The target is Rpo6, a subunit of DNA-directed RNA polymerase from TACK group archaea.

Target sequence: MLSTYDSPSSSSDVRSSTSKILIGPPRLTSYEKARIVGARALQIALGAPILINVESEKFSSIDIAIMELESGVLPLTIRRVKPDGSWQDIPLSWLIGGIKRFKY

The binder is a nanobody (VHH), numbered sequentially along its chain.

Starting sequence: QVQLQESGGGLVQAGGSLRLSCAASGSTIRFMQMGWYRQAPGKQRELVAVIISDITSYADSVKGRFTISRDNAKNTVYLQMDSLRPEDTAVYYCNAINYRGGPTSYWGQGTQVTVSS

The target site combines helical residues, including Lys58, Phe59's neighbour Asp63, Ile66, Met67, Glu70 and Ser71, with loops around Ile52, Phe59, Val73 and Gly97. All structures and binding outcomes here are computed, not measured. Every change is to the binder, and each mutant is built on and compared with the current lead, initially the starting design.

## Mutant 1

Problem: Tyr99 in CDR3 rests against target Ile52, Ser71 and Val73 and hydrogen-bonds to the Asn53 backbone. Should we expect Tyr99Asp to leave binding intact or alter it?

Solution: Predicted binding is far worse, and no reliable complex emerges. A short, charged side chain probably cannot replace the ring on this largely nonpolar patch.

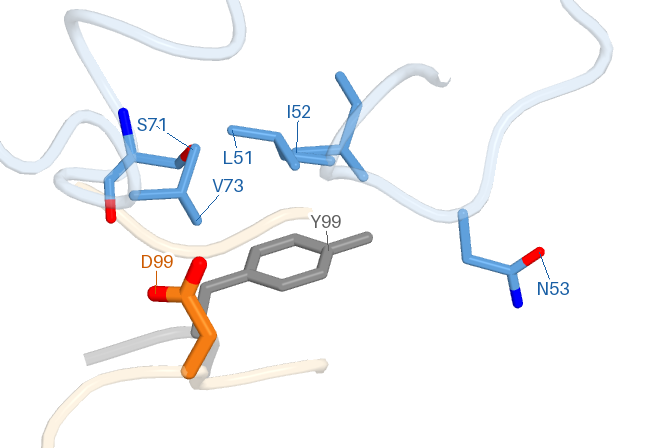
Tyr99Asp overlaid on the earlier pose near target Ile52, Asn53 and Val73, with the old side chain gray, the new orange and target residues blue. Throughout, dashed lines are the polar contacts of just the one model drawn; a bond that most other predictions lack is treated as absent in the text.

## Mutant 2

Problem: Binder Ser53 touches target Glu70, and Arg100 touches Gly72 and Ile96; Thr28 has no lasting partner. Is a mutant with Thr28Ser, Ser53Phe, Tyr99Thr and Arg100Tyr going to bind worse?

Solution: Yes, far worse in the prediction, with no dependable pose. Losing Tyr99 may suffice, but the changes cannot be separated.

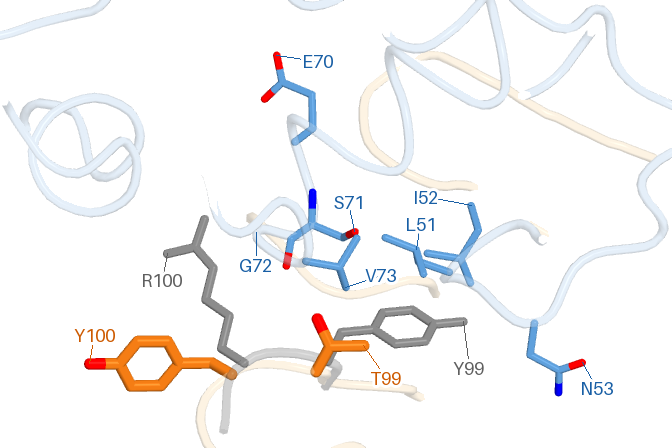
Tyr99Thr and Arg100Tyr overlaid on the earlier pose near target Ile52, Gly72 and Val73.

## Mutant 3

Problem: Binder Phe31 meets target Gly97, Ser57 meets Phe59, Tyr58 makes a backbone hydrogen bond to Lys58, and Ala59 grazes Lys58. What consequence do Phe31Trp, Ser57Met, Tyr58Phe and Ala59Val have?

Solution: Modelled binding becomes weaker. Trp31 keeps Gly97 and Met57 adds Lys58, but Phe58 and Val59 disengage. Since phenylalanine has the same backbone, the lost bond suggests the loop shifts.

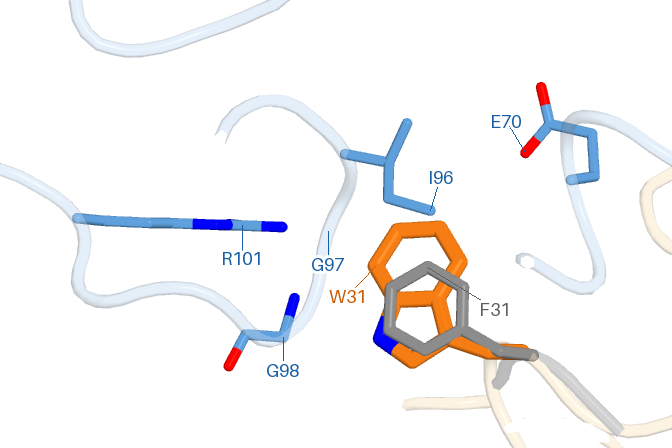
Phe31Trp near target Ile96, Gly97 and Gly98.

## Mutant 4

Problem: In CDR2, Ile55 nestles against target Phe59, Asp63, Ile66 and Met67, while Ser53 touches Glu70. How would you summarise the effect of Ser53Thr with Ile55Asn?

Solution: Reduced predicted binding. Thr53 keeps Glu70, but Asn55 retains only Met67, and binder Phe31 leaves Gly97. Asparagine is probably too short and polar to cover this patch.

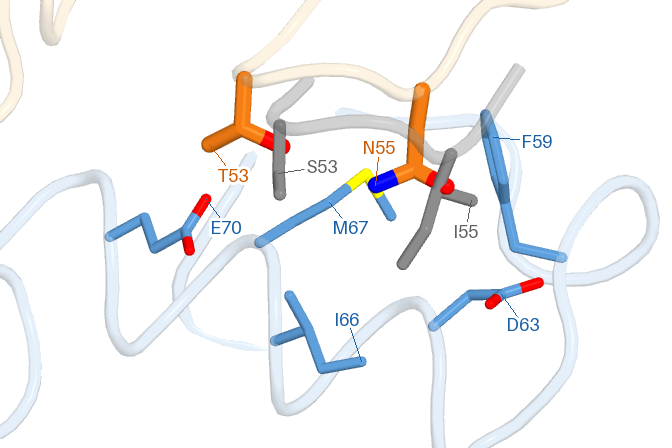
Ile55Asn and Ser53Thr near target Phe59, Met67 and Glu70.

## Mutant 5

Problem: Binder Phe31 touches target Gly97, and binder Ile52 touches Met67. Do Phe31Ala and Ile52Phe hurt binding?

Solution: Yes, they are predicted to. Ala31 only brushes Glu70 and Ser71. Phe52 adds target Ile52 and Ser71, and Ser53 gains a hydrogen bond to Glu70, but Ile55 loses Met67 and Arg100 loses Ile96. The ring may displace its neighbours.

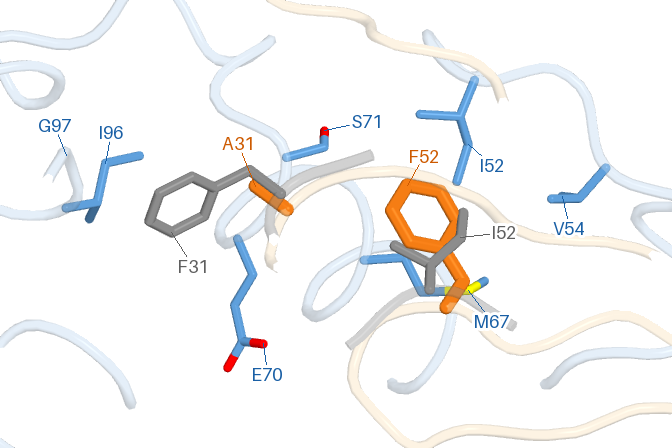
Ile52Phe and Phe31Ala near target Ile52, Met67 and Ser71.

## Mutant 6

Problem: Binder Ile55 lies beside acidic target Asp63, while Ser105 makes no stable contact. Which direction does binding move with Ile55Arg and Ser105Asn?

Solution: Upward, by prediction, and this becomes the current lead. Arg55 keeps isoleucine's contacts and adds a salt bridge to Asp63. Ser53 gains Met67 and a hydrogen bond to Glu70, and Ser57 gains Lys58. With Asn105 unengaged, arginine is the likelier cause: its stem packs while its tip pairs charges.

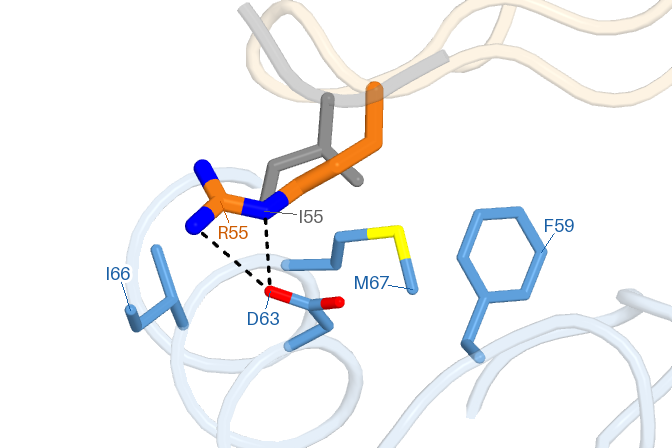
Ile55Arg near target Phe59, Asp63, Ile66 and Met67.

## Mutant 7

Problem: Binder Arg55 pairs with target Asp63, and Tyr99 covers Ile52 and Val73. Should we expect Arg55Tyr with Tyr99Trp to preserve binding or alter it?

Solution: Computed binding is much worse, without a credible pose. Tyrosine cannot form the salt bridge and tryptophan may fit poorly; either could be responsible.

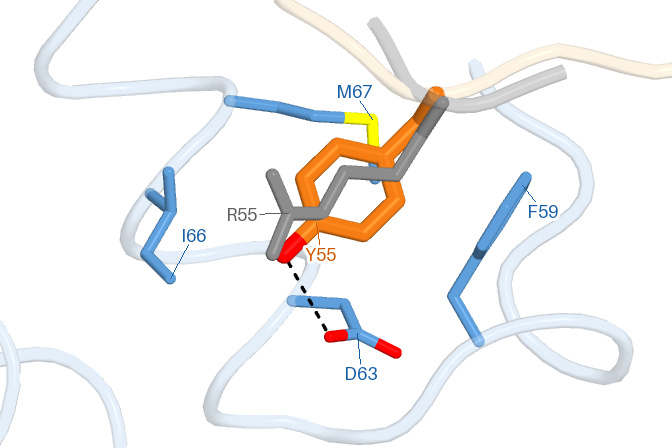
Arg55Tyr near target Phe59, Asp63 and Ile66.

## Mutant 8

Problem: Binder Ser53 touches target Met67 and hydrogen-bonds to Glu70. Is Ser53Trp going to bind worse?

Solution: Yes, worse in the model. Trp53 touches Ile66 and Glu70 but gives up Met67 and the hydrogen bond, while Arg55 loses Ile66. The bulky ring seems to compete with its neighbour for space.

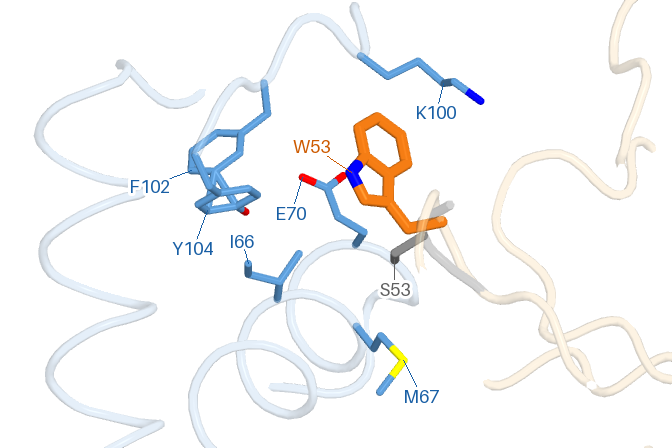
Ser53Trp near target Ile66, Met67 and Glu70.

## Mutant 9

Problem: Binder Phe31 touches target Gly97 and Arg55 pairs with Asp63; Asp54 and Pro103 lack steady partners. What follows from Phe31Gly, Asp54Gly, Arg55Ile and Pro103Gln?

Solution: Predicted binding becomes far weaker. Neither glycine engages, and Gln103 skims target Asn53. Ile55 still packs but has no salt bridge, a plausible contributor. Ser53 also loses Met67, Ser57 loses Lys58, and Arg100 loses Ile96.

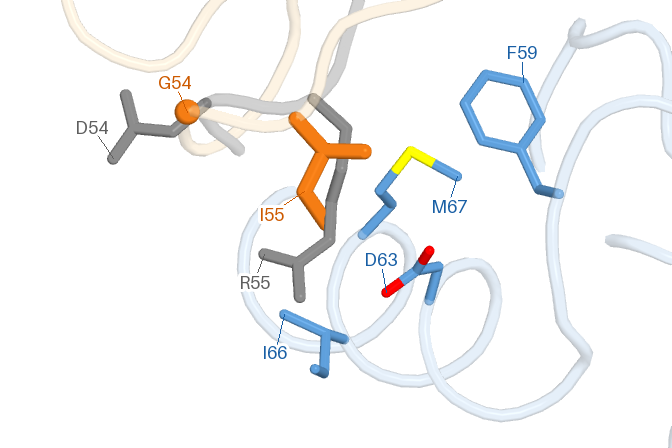
Arg55Ile and Asp54Gly near target Phe59, Asp63 and Met67.

## Mutant 10

Problem: Arg30 in CDR1 just reaches target Arg101. How would you summarise the effect of Arg30Glu?

Solution: Enhanced predicted binding, making this the current lead. Glu30 forms a backbone hydrogen bond with Arg101, although binder Arg100 loses one to Ile96. Removing a positive charge near another probably relieves repulsion.

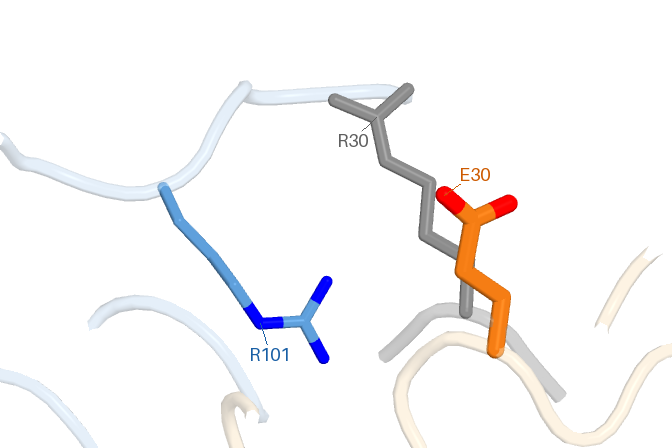
Arg30Glu near target Arg101.

## Mutant 11

Problem: Binder Phe31 now touches target Gly98, Ser53 bonds to Glu70, and Asp54 pairs with Arg101. Arg100 touches Gly72 and hydrogen-bonds to the backbones of Glu70, Ser71 and Gly97. Do Phe31Tyr, Ser53Gly, Asp54Arg and Arg100Lys hurt binding?

Solution: Yes, severely, in the prediction. Tyr31 meets Gly97, but Gly53 and Lys100 hardly engage, and Arg54 has no partner. Binder Ile52 loses target Ile52, and Ser57 and Asp60 lose their hold on Lys58. Lysine may be unable to reproduce arginine's spread of hydrogen bonds, and Arg54 may repel Arg101.

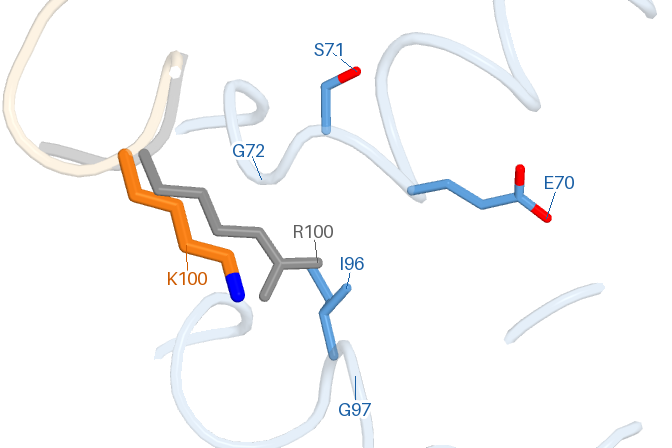
Arg100Lys near target Glu70, Ser71, Gly72 and Gly97.

## Mutant 12

Problem: Binder Ile52 touches target Ile52 and Met67; Phe31, Ser53 and Asp54 engage Gly98, Glu70 and Arg101, respectively. Which way does binding move with Phe31Gly, Ile52Leu, Ser53Ala and Asp54Gly?

Solution: Upward in the model, and all are carried into the current lead. Leu52 adds Ser71, and Ala53 fits against Ile66, Met67 and Glu70. Gly31 is peripheral, Gly54 drops the salt bridge, and Arg100 loses its bonds to Glu70 and Ser71. Snugger nonpolar packing may outweigh these losses, though no change is isolated.

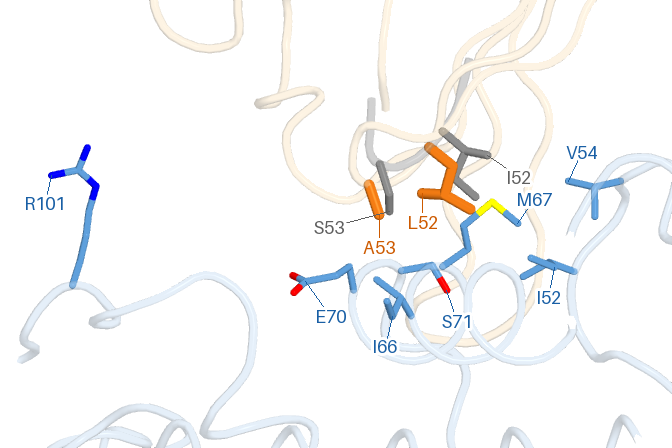
Ile52Leu and Ser53Ala near target Ile52, Ile66, Met67 and Ser71.

## Mutant 13

Problem: Binder Ser57 touches target Lys58 and Phe59, and Tyr99 bonds to the Asn53 backbone. Should we expect Ser57Leu with Tyr99Phe to leave binding intact?

Solution: No, predicted binding is far worse, with no convincing complex. Leucine could crowd its neighbours, and phenylalanine lacks tyrosine's hydroxyl.

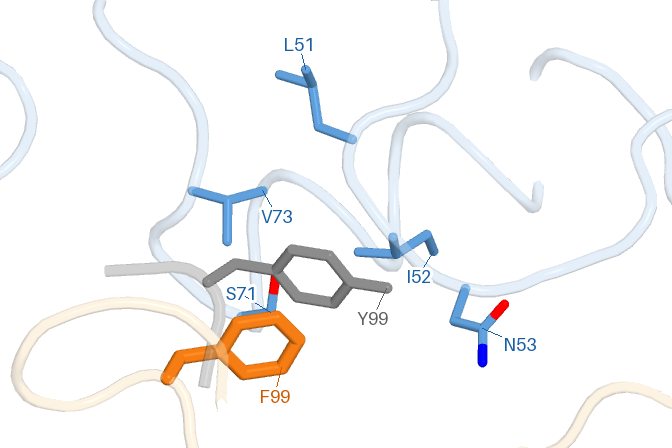
Tyr99Phe near target Ile52, Asn53 and Val73.

## Mutant 14

Problem: Binder Leu52 sits against target Ile52, Met67 and Ser71. Is Leu52Lys going to bind worse?

Solution: Yes, far worse by prediction, and the pose becomes uncertain. Burying a charge against these uncharged residues is probably costly.

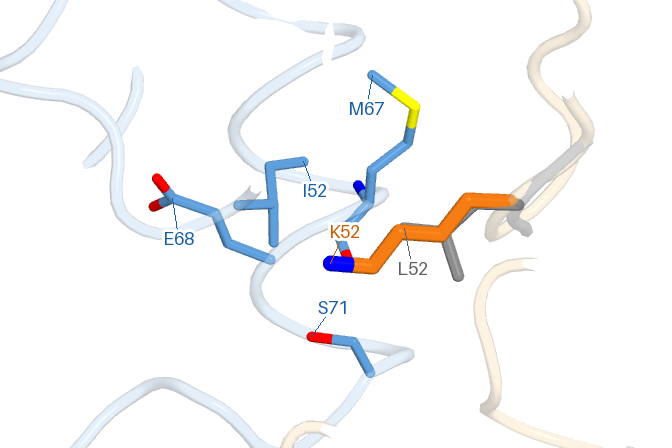
Leu52Lys overlaid on the earlier pose near target Ile52, Met67 and Ser71.

## Mutant 15

Problem: Binder Tyr99 both packs against target Val73 and bonds to Asn53. What consequence does Tyr99Phe have alone?

Solution: Modelled binding becomes far weaker, with no reliable pose. Only the hydroxyl is removed, suggesting that the hydrogen bond is crucial and a ring is not enough. This could also explain Mutant 13.

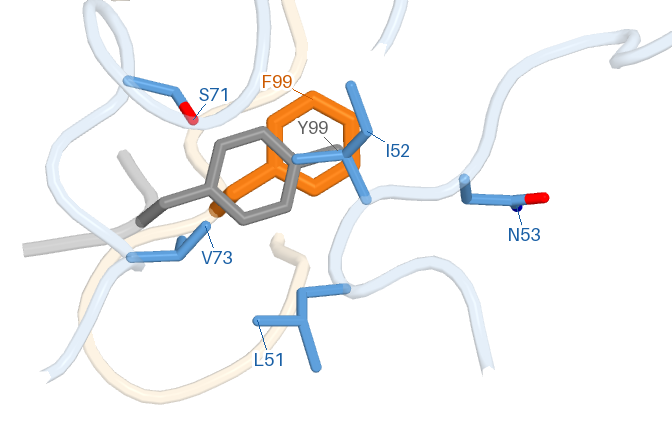
Tyr99Phe near target Asn53, Ser71 and Val73.

## Mutant 16

Problem: Binder Leu52 rests on target Ile52, Met67 and Ser71, and Arg100 on Gly72. How would you summarise Leu52Ile with Arg100Ile?

Solution: Greatly reduced predicted binding, without a trustworthy complex. Earlier leads tolerate Ile52, so suspicion falls on losing arginine's reach and polar tip.

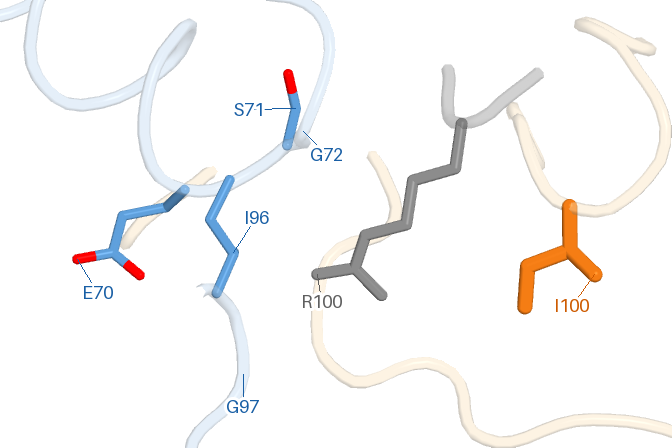
Arg100Ile overlaid on the earlier pose near target Glu70, Ser71 and Gly72.

## Mutant 17

Problem: Binder Arg55 pairs with target Asp63, and Ser57 touches Lys58 and Phe59. Do Arg55Tyr and Ser57Glu hurt binding?

Solution: Yes, they are predicted to hurt it badly, leaving no dependable pose. Glutamate might suit Lys58 in principle, but evidently cannot rescue a mutant that lacks the Asp63 salt bridge.

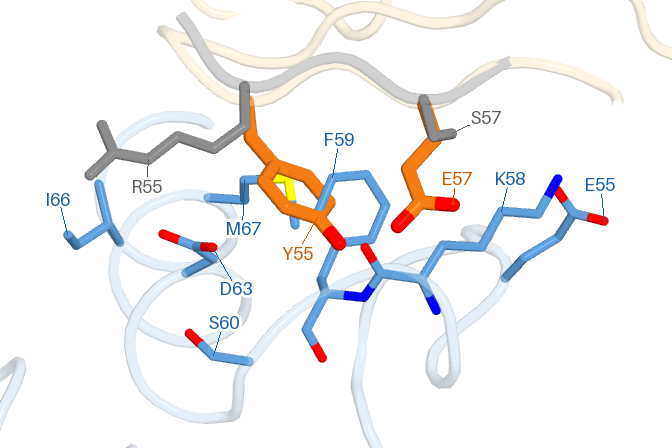
Arg55Tyr and Ser57Glu overlaid on the earlier pose near target Lys58, Phe59 and Asp63.

## Mutant 18

Problem: Binder Arg55 and Ser57 both touch target Phe59. Which direction does binding move with Arg55Phe and Ser57Ala?

Solution: Sharply downward in the prediction, with the pose unresolved. Alanine is a modest change, so the ring at 55, uncharged and rigid, is the likelier culprit.

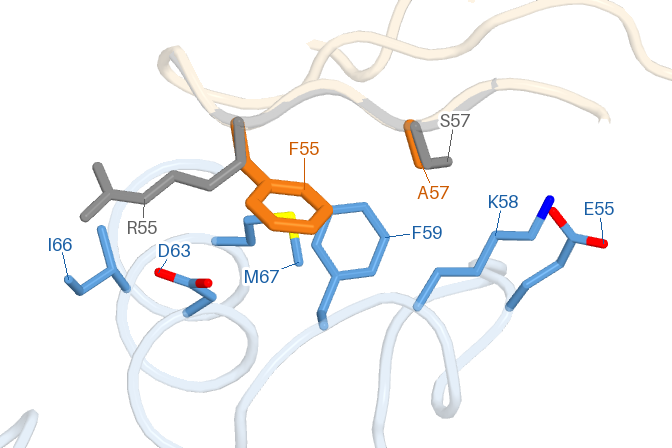
Arg55Phe and Ser57Ala overlaid on the earlier pose near target Phe59, Asp63 and Ile66.

## Mutant 19

Problem: Binder Ala53 touches target Ile66, Met67 and Glu70, while Glu30, Gly54 and Asn98 have no steady partners in this lead. Should we expect Glu30Ser, Ala53Ser, Gly54Asp and Asn98Asp to preserve binding or alter it?

Solution: They alter predicted binding for the worse. Ser53 hydrogen-bonds to Glu70 but loses Ile66 and Met67, hinting that packing matters more here. The other changes make no lasting contacts, so any role they play is unexplained.

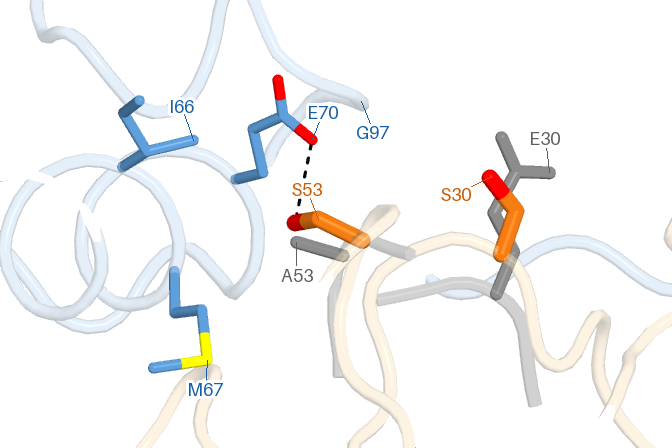
Ala53Ser and Glu30Ser near target Ile66, Met67 and Glu70.

## What the target wants

The best design is Mutant 12, confidently modelled and predicted to bind far better than the start. It carries Arg30Glu, Phe31Gly, Ile52Leu, Ser53Ala, Asp54Gly, Ile55Arg and Ser105Asn.

Final sequence: QVQLQESGGGLVQAGGSLRLSCAASGSTIEGMQMGWYRQAPGKQRELVAVILAGRTSYADSVKGRFTISRDNAKNTVYLQMDSLRPEDTAVYYCNAINYRGGPTNYWGQGTQVTVSS

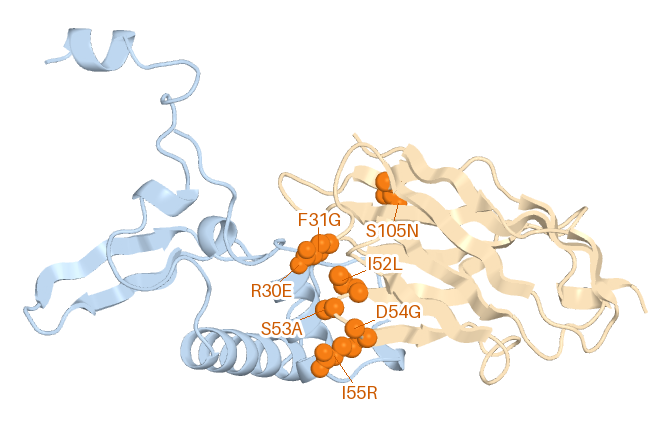
The final complex, with the target pale blue, the binder pale orange and side chains that differ from the start as orange spheres.

The predictions favor a binder whose CDR2 covers the target's Met67 surface: an aliphatic residue such as leucine at 52, a small one such as alanine at 53, and arginine at 55 to span Phe59 and Ile66 while pairing with Asp63. In CDR3 they favor Tyr99, hydroxyl included, at target Ile52 and Asn53, and probably Arg100 beside Gly72.

The leads also keep binder Gln33 bonded to the Asn53 backbone, and Ser57, Tyr58 and Asp60 around target Lys58, though these are never tested singly. The predictions argue against replacing Tyr99, placing lysine at 52 or bulk at 53, and keeping arginine at 30 near target Arg101. Rings at 55 also look unfavorable, although they always appear alongside other changes.